# Reading a nanobody interface on a thioesterase

The target is a thioesterase from an unclassified Nocardioides, possibly one domain of the protein. Its site combines helical surfaces with neighboring loops and short stretches of strand.

Target sequence: MADLPERLAAIFADPPCAASLSTRVLDTRLRVAEPDATADAAHFSLELPQEAFGATGTAESYYLFLAASKALSGHVWAMYGDPGSEIESSMSLFSSVREPGTLTLTTEVLKKGRTIAFFRVTIQQNRKVIAECRSTRVFQA

Starting nanobody: QVQLQESGGGLVQPGGSLRLSCAASGSISSYNSLGWYRQPPGKQREWVATINRRGSTLYADSVKGRFAISRDNAKNTVYLQMNDLKPEDTAVYYCNAMGLNDESWGQGTQVTVSS

Predicted starting complex, target first:
């Protein structure tokens, strides 16, 4: 696991996940951040582009969800060599984001079983939690 | 745990090529990913390349474009094709298999690139 930060950086420098998503703007705006990734948590920054904001002036929830999904997939890939197969995911939005700027994302391992693992992604703006995602993924035994 | 054994190392001139093989004692298809690491003389082990069960590959910057990792599940073997070798590629190369809860390492094979 000492190589985990390097593997995570490689994933985001030449991202298979980015190639599978339709928004190139997201791919250039989601970046690995400090502190360095561990088997328990990884950290990312997301620069919200103008395209992420809808007609109401708030960031679109699907943009936040895509960013969380990509961050987690990268961390899981780096930890276990594969993103796994997602069998459940959800997002709770606690606050609207009305201003462009940088969000921080933290991916966390909540529980790891034999073939199934449970994860959380926390999205913050100015140290305030604005959203939380949960994801359950299956790995081949 | 699977037992891993590397082969194919040796002495090669700069610009040359080698193909490393890593034979497994059991099925490699049960692991999420397979990889190669190397330990240069007097240095710590460093990551080289990874391939997952879906065939996606990742490479360290120092080898990108020159090395290619591949796998043959039927033969329980992972390969590292090394092209355009440089003196700084001199190291003991280790094969690795990684799953959700376990990890296996080979014994290593020496690669020496002499200028």
């Amino acid at each position: 696991m000492a190589d985990l930060p390097e593997r995570l950086a490689a994933i985001f420098a030449d991202p298979p996940c980015a190639a599978s998503l339709s928004t190139r703007v997201l791919d250039t705006r989601l970046r690995v951040a400090e502190p360095d990734a561990t088997a328990d948590a990884a950290h990312f920054s997301l620069e919200l582009p103008q395209e992420a904001f809808g007609a109401t002036g708030t960031a679109e929830s699907y943009y936040l969800f895509l960013a969380a999904s990509k961050a987690l997939s990268g961390h899981v890939w780096a930890m276990y060599g594969d993103p796994g197969s997602e069998i459940e995911s959800s997002m709770s939005l606690f606050s609207s984001v009305r201003e462009p700027g940088t969000l921080t994302l933290t991916t966390e391992v909540l529980k790891k079983g034999r073939t199934i693992a449970f994860f959380r992604v926390t999205i913050q703006q100015n140290r305030k939690v604005i959203a939380e995602c949960r994801s359950t993924r299956v790995f081949q035994a | 745990q699977v037992q891993l054994q590397e082969s194919g190392g040796g002495l090669v001139q700069p610009g040359g090529s080698l193909r490393l093989s890593c034979a497994a004692s059991g099925s490699i298809s049960s692991y999420n990913s397979l990889g190669w690491y190397r330990q240069p003389p007097g240095k710590q082990r460093e990551w080289v390349a990874t391939i997952n069960r879906r065939g996606s590959t990742l490479y360290a910057d120092s080898v990108k474009g020159r090395f290619a990792i591949s796998r043959d599940n039927a033969k329980n073997t992972v390969y590292l094709q090394m092209n355009d070798l440089k003196p700084e590629d001199t190291a003991v190369y280790y094969c690795n298999a990684m799953g959700l809860n376990d990890e296996s390492w080979g014994q290593g094979t020496q690669v020496t690139v002499s200028s």

Numbering runs sequentially along each chain, without an antibody scheme. All structures and changes in binding here are computed, and none is measured. Each variant edits the current lead, initially the starting nanobody, and is compared with it.

## 1. Positions 30, 55, 99 and 102

What do S30D, G55D, G99S and D102S do together? Predicted binding holds about level, so the lead stays. These positions are peripheral: binder Asp30 only grazes target Gln140, binder Ser99 brushes target Tyr80, and the others still lack steady contacts.

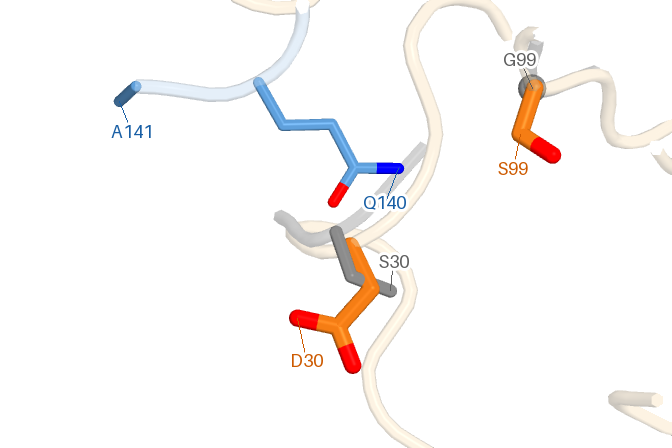
S30D and G99S near target Gln140 and Ala141, with old side chains gray, new ones orange and target residues blue. In every panel, a dashed line is a polar contact in that particular model; a bond that most other predictions lack is treated as absent in the text.

## 2. Position 59

How does Y59I in CDR2 fare? The modelled interaction is essentially unchanged, and the edit is dropped. Either side chain merely skims target Ala10. Elsewhere, binder Ser56 meets target Trp77, while binder Arg53 loses its hydrogen bond to target Gln140.

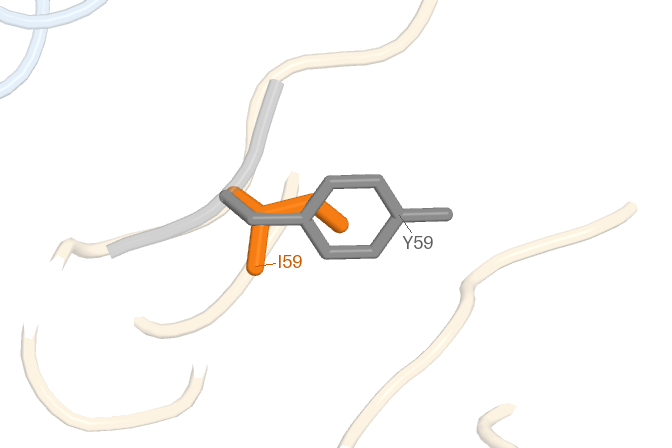
Y59I, with no target residue close enough to draw.

## 3. Position 30

What about S30T in CDR1? Predicted binding hardly moves, and the lead stands. Threonine, like serine, only brushes target Gln140 and Ala141. Binder Arg53 again loses its hydrogen bond, suggesting that bond matters little.

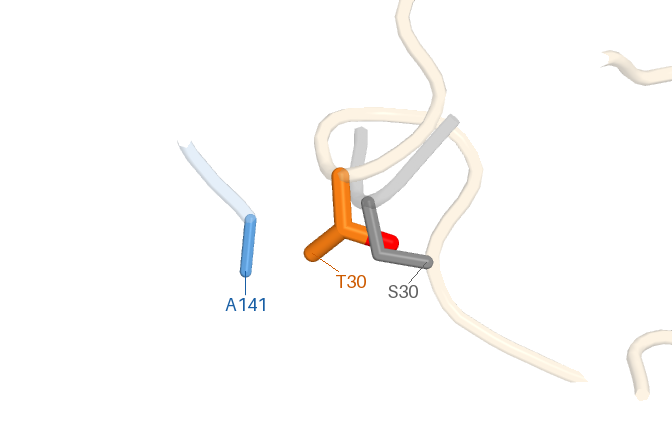
S30T beside target Ala141.

## 4. Positions 29, 32, 52 and 58

What follows from S29N, N32F, N52S and L58F? The modelled interaction gets far weaker, and the set is discarded. In the lead, binder Asn32 hydrogen-bonds to target Tyr80's backbone, while binder Asn52 and Leu58 lie against target Trp77. Aromatic rings might crowd these spots, but the variant has no reliable pose to check.

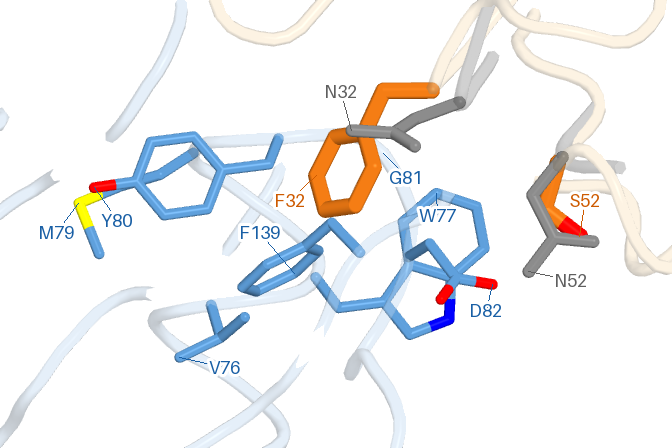
N32F and N52S laid onto the lead's pose, near target Trp77, Tyr80 and Asp82.

## 5. Positions 50, 53, 54 and 100

And T50I, R53K, R54N and L100V? They are predicted to diminish binding and are left behind. Binder Ile50 adds contact with target Arg7, and the salt bridge to target Asp82 passes from binder position 54 to Lys53. The shorter binder Val100 loses target Thr115 and the backbone hydrogen bond to target Lys112. No edit is isolated.

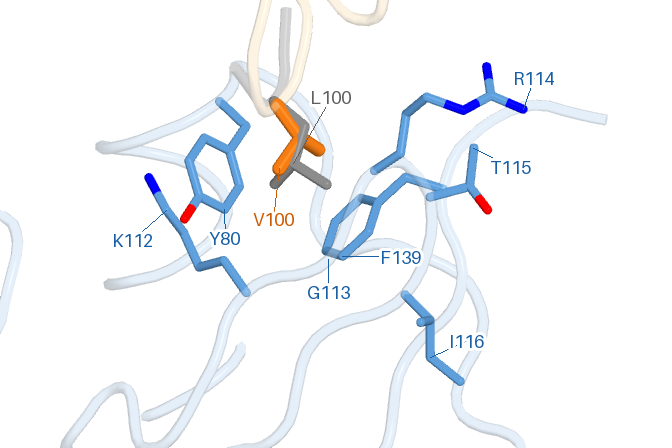
L100V among target Tyr80, Lys112, Thr115 and Phe139.

## 6. Positions 32, 53, 54 and 101

Where do N32Y, R53Y, R54N and N101T take us? Predicted binding falls sharply, so the lead remains. The edits replace the binder's polar partners for target Tyr80, Gln140, Asp82 and the Gly113–Arg114 backbone. Without a trustworthy pose, the cause is uncertain.

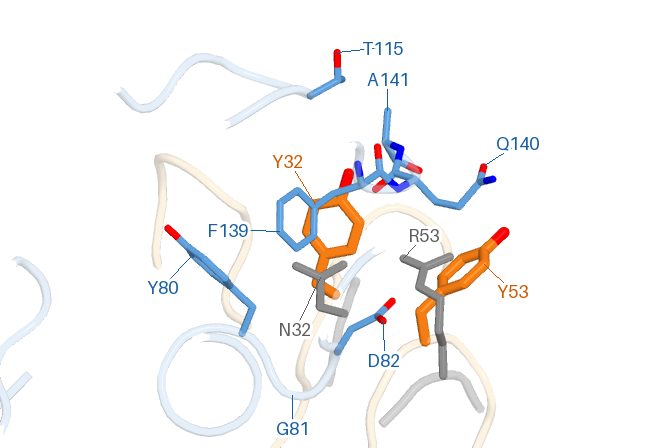
N32Y and R53Y near target Tyr80, Asp82 and Gln140.

## 7. Position 52

What does N52P do in CDR2? The modelled interaction weakens, and asparagine stays. Binder Asn52 rests against target Trp77, whereas proline only grazes target Gly81. Lost contact and a constrained backbone may both contribute.

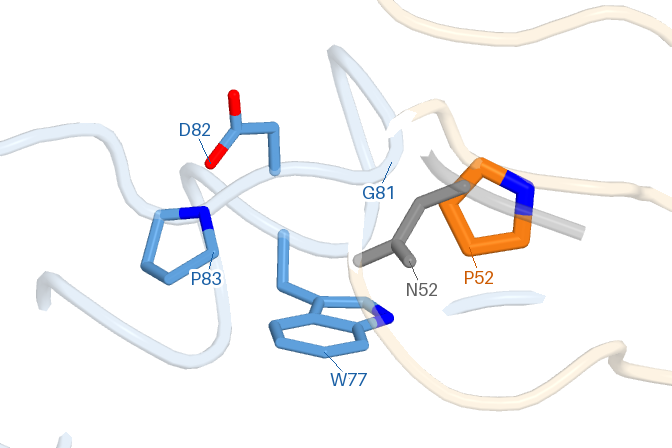
N52P near target Trp77 and Gly81.

## 8. Position 59

How does Y59Q compare? It is predicted to boost binding and becomes the current lead. Binder Gln59 still only skims target Ala10, while binder Arg54 settles against target Asp82 and binder Ser56 against target Trp77. Any benefit seems indirect, and the Ser56 contact also appeared with Y59I, without a gain.

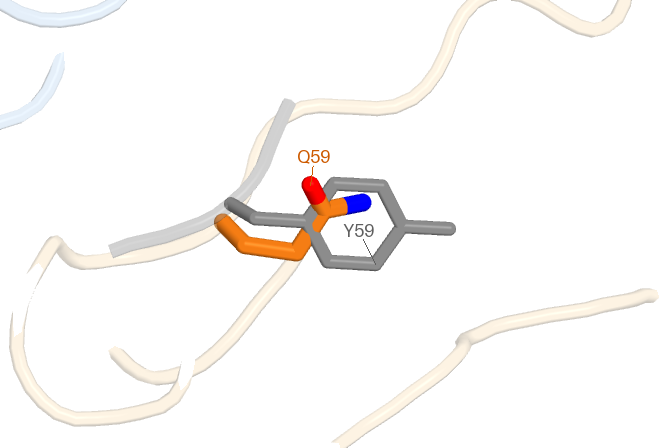
Y59Q, with no target residue within drawing range.

## 9. Position 53

What comes of R53N in CDR2? The modelled interaction gets stronger, and this variant takes the lead. Binder Arg53 lay against target Gln140, which asparagine scarcely reaches. The contacts do not explain the gain.

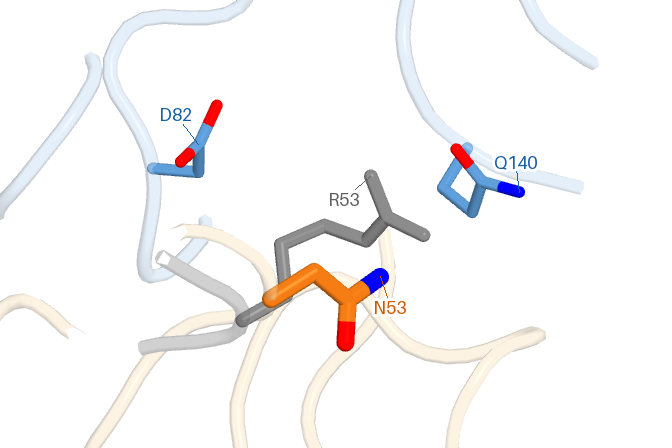
R53N near target Asp82 and Gln140.

## 10. Positions 32, 59, 100 and 101

What happens with N32L, Q59Y, L100F and N101Q? Together they are predicted to boost binding, and all enter the current lead, including the return to Tyr59.

In CDR1, binder Leu32 trades asparagine's hydrogen bonds for nonpolar contact with target Tyr80 and Phe139. In CDR3, binder Phe100 keeps leucine's contacts and also reaches target Arg114 and Ile116, while the longer Gln101 hydrogen-bonds to target Arg114's backbone as well as Gly113's. Binder Ser33 and Asn52 gain hydrogen bonds to the backbone of target Tyr80 and Gly81, respectively. Fuller coverage of the aromatic patch plausibly helps, but the credit is shared.

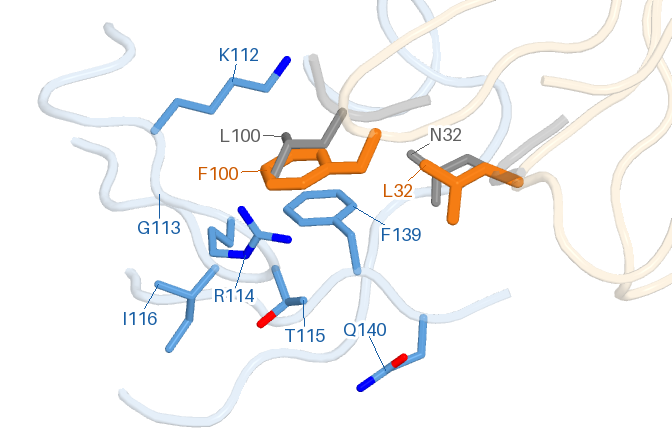
L100F and N32L near target Lys112, Arg114, Ile116 and Phe139.

## 11. Positions 32, 52, 56 and 100

What of L32F, N52T, S56G and F100Y? Binding is predicted to diminish greatly, and none is kept. The edits enlarge the binder residues touching target Tyr80 and Phe139 and replace the asparagine bonded to target Gly81. No dependable pose emerges, so crowding is only a guess.

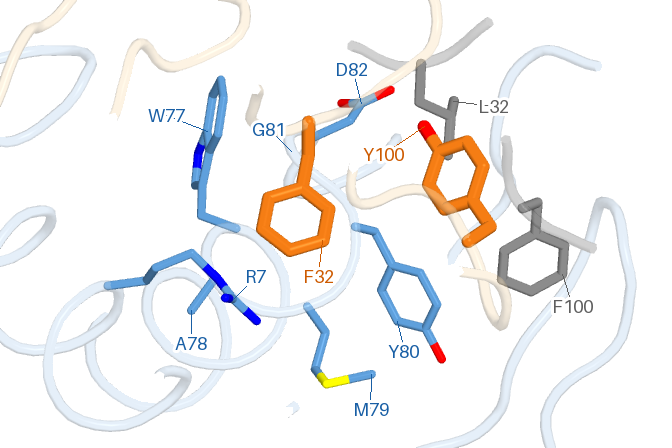
F100Y and L32F, with target Trp77, Tyr80 and Asp82 among the residues drawn.

## 12. Positions 32, 54, 100 and 101

How do L32N, R54Y, F100L and Q101N perform? The modelled interaction becomes much weaker, leaving the lead in place. Binder Asn32 leaves the target's aromatic patch for Asp82, binder Leu100 covers less surface, and binder Asn101 loses target Arg114. Neutral binder Tyr54 cannot form the salt bridge to target Asp82. New hydrogen bonds elsewhere evidently fail to compensate.

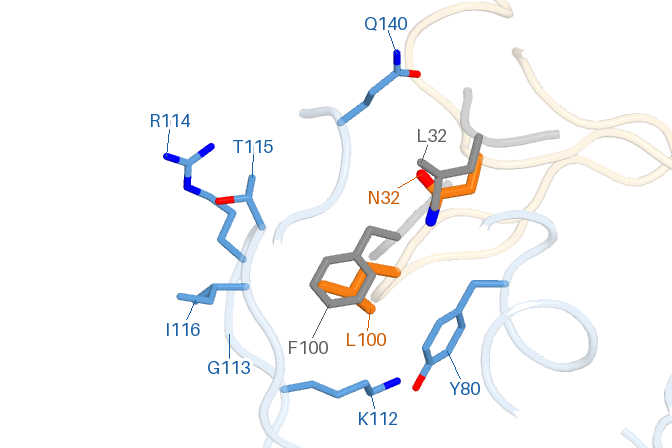
F100L and L32N near target Tyr80, Lys112 and Ile116.

## 13. Positions 53, 54, 98 and 101

Now consider N53R, R54Y, M98K and Q101L: what changes? Predicted binding declines, and the set is dropped. Binder Arg53 takes over the salt bridge to target Asp82. However, binder Lys98 brings positive charge close to target Arg7, and binder Leu101's side chain cannot hydrogen-bond to the target's Gly113–Arg114 backbone. Either could contribute.

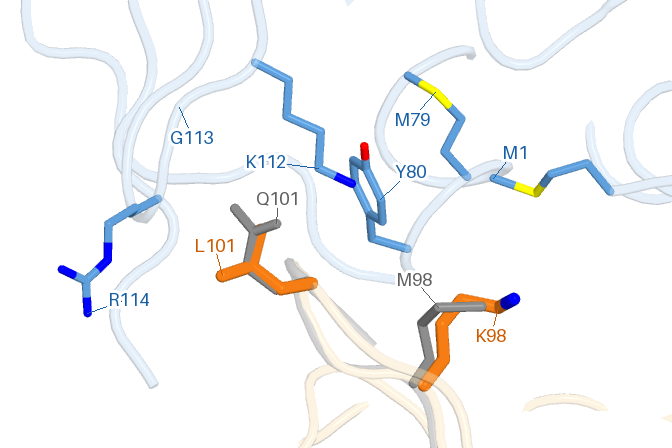
Q101L and M98K near target Tyr80, Gly113 and Arg114.

## 14. Position 100

What does F100M do alone? It is predicted to diminish binding, so phenylalanine stays. Methionine keeps most contacts but loses target Arg114, and binder Gln101 loses its hydrogen bond to that residue's backbone. A broad, rigid ring probably fills this space better than a flexible chain.

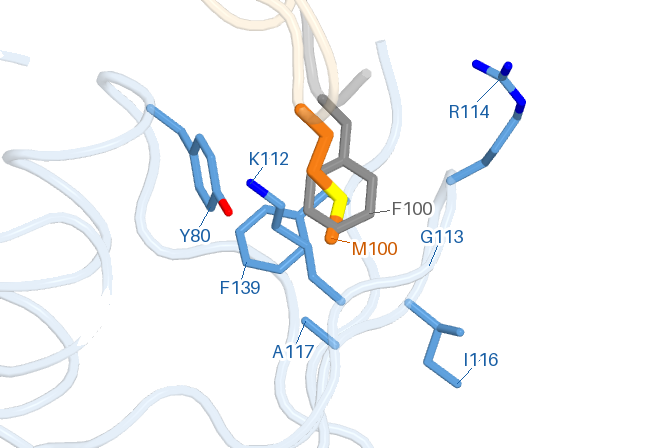
F100M among target Tyr80, Arg114, Ile116 and Phe139.

## 15. Position 54

And R54N by itself? The modelled interaction gets far weaker, and arginine is retained. Short, neutral asparagine loses the salt bridge to target Asp82 and has no steady partner, although binder Lys64 now pairs with target Asp14. The Asp82 bridge appears important, and its transfer to position 53 may explain the milder losses in variants 5 and 13.

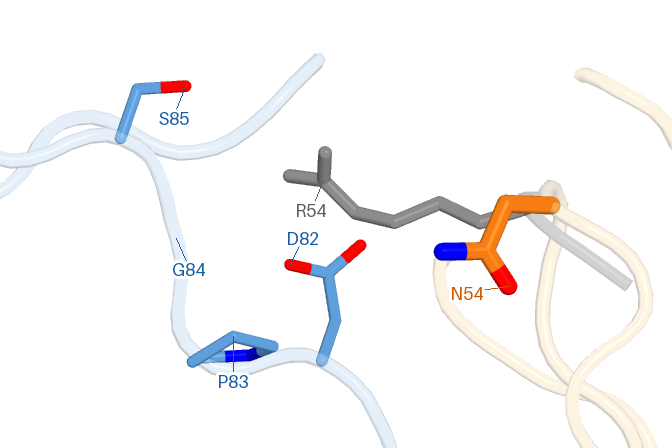
R54N beside target Asp82, Pro83, Gly84 and Ser85.

## 16. Positions 29, 33, 53 and 100

What results from S29W, S33E, N53Q and F100L? Predicted binding drops steeply, and the lead is unchanged. Binder Ser33 sits against target Tyr80 and Gly81, where glutamate might be too large or be repelled by target Asp82. Lacking a credible pose, we cannot separate that from the other edits.

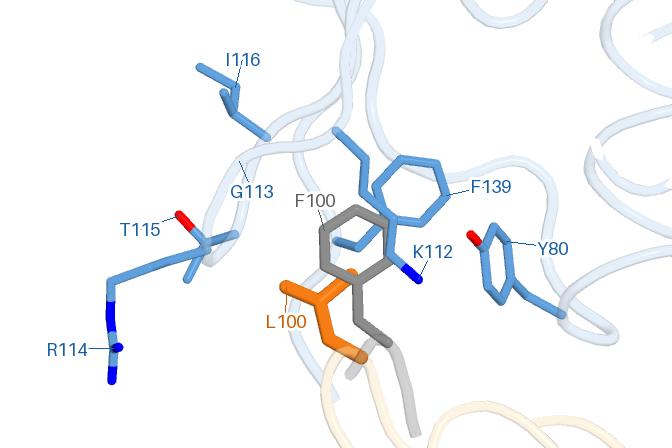
F100L laid onto the lead's pose, near target Tyr80, Lys112 and Phe139.

## 17. Positions 32, 98, 99 and 100

How do L32N, M98V, G99S and F100L fare? They are predicted to diminish binding greatly and are not adopted. Binder Asn32 loses target Tyr80, binder Leu100 no longer reaches target Arg114 or Ala117, and binder Gln101 loses a hydrogen bond. Binder positions 98 and 99 keep their contacts, so thinner coverage at 32 and 100 is a plausible cause.

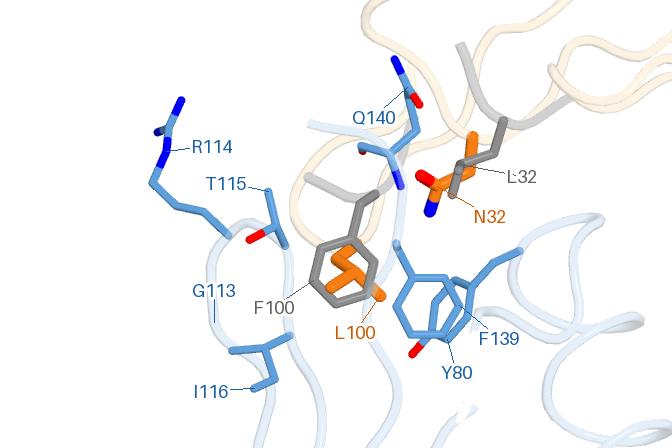
F100L and L32N near target Tyr80, Arg114 and Phe139.

## What the target wants

The best design is variant 10, which differs from the start by N32L, R53N, L100F and N101Q. Its modelled interface is confident and its predicted binding far stronger.

Final nanobody: QVQLQESGGGLVQPGGSLRLSCAASGSISSYLSLGWYRQPPGKQREWVATINNRGSTLYADSVKGRFAISRDNAKNTVYLQMNDLKPEDTAVYYCNAMGFQDESWGQGTQVTVSS

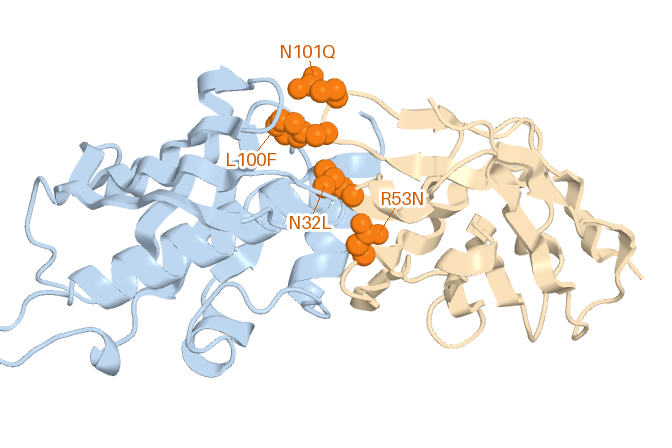
The final complex, with the target pale blue, the binder pale orange and side chains that differ from the start as orange spheres.

The predictions favor a positive charge at binder position 54, facing target Asp82, and phenylalanine at 100, spanning target Tyr80, Phe139 and the Lys112–Ala117 stretch. Single edits support both. They also favor asparagine over proline at binder position 52 and over arginine at 53.

Evidence from combined edits points to binder Leu32 and Met98 against target Tyr80, with polar Ser33 and Gln101 bonding to the target's backbone. Binder Tyr37, Trp47, Thr50 and Leu58 cover the target's first helix and Trp77, though none was tested alone.

The predictions argue against neutralizing binder position 54 or shrinking 100 and, more tentatively, against an aromatic ring at 32, an acid at 33 or a positive charge at 98.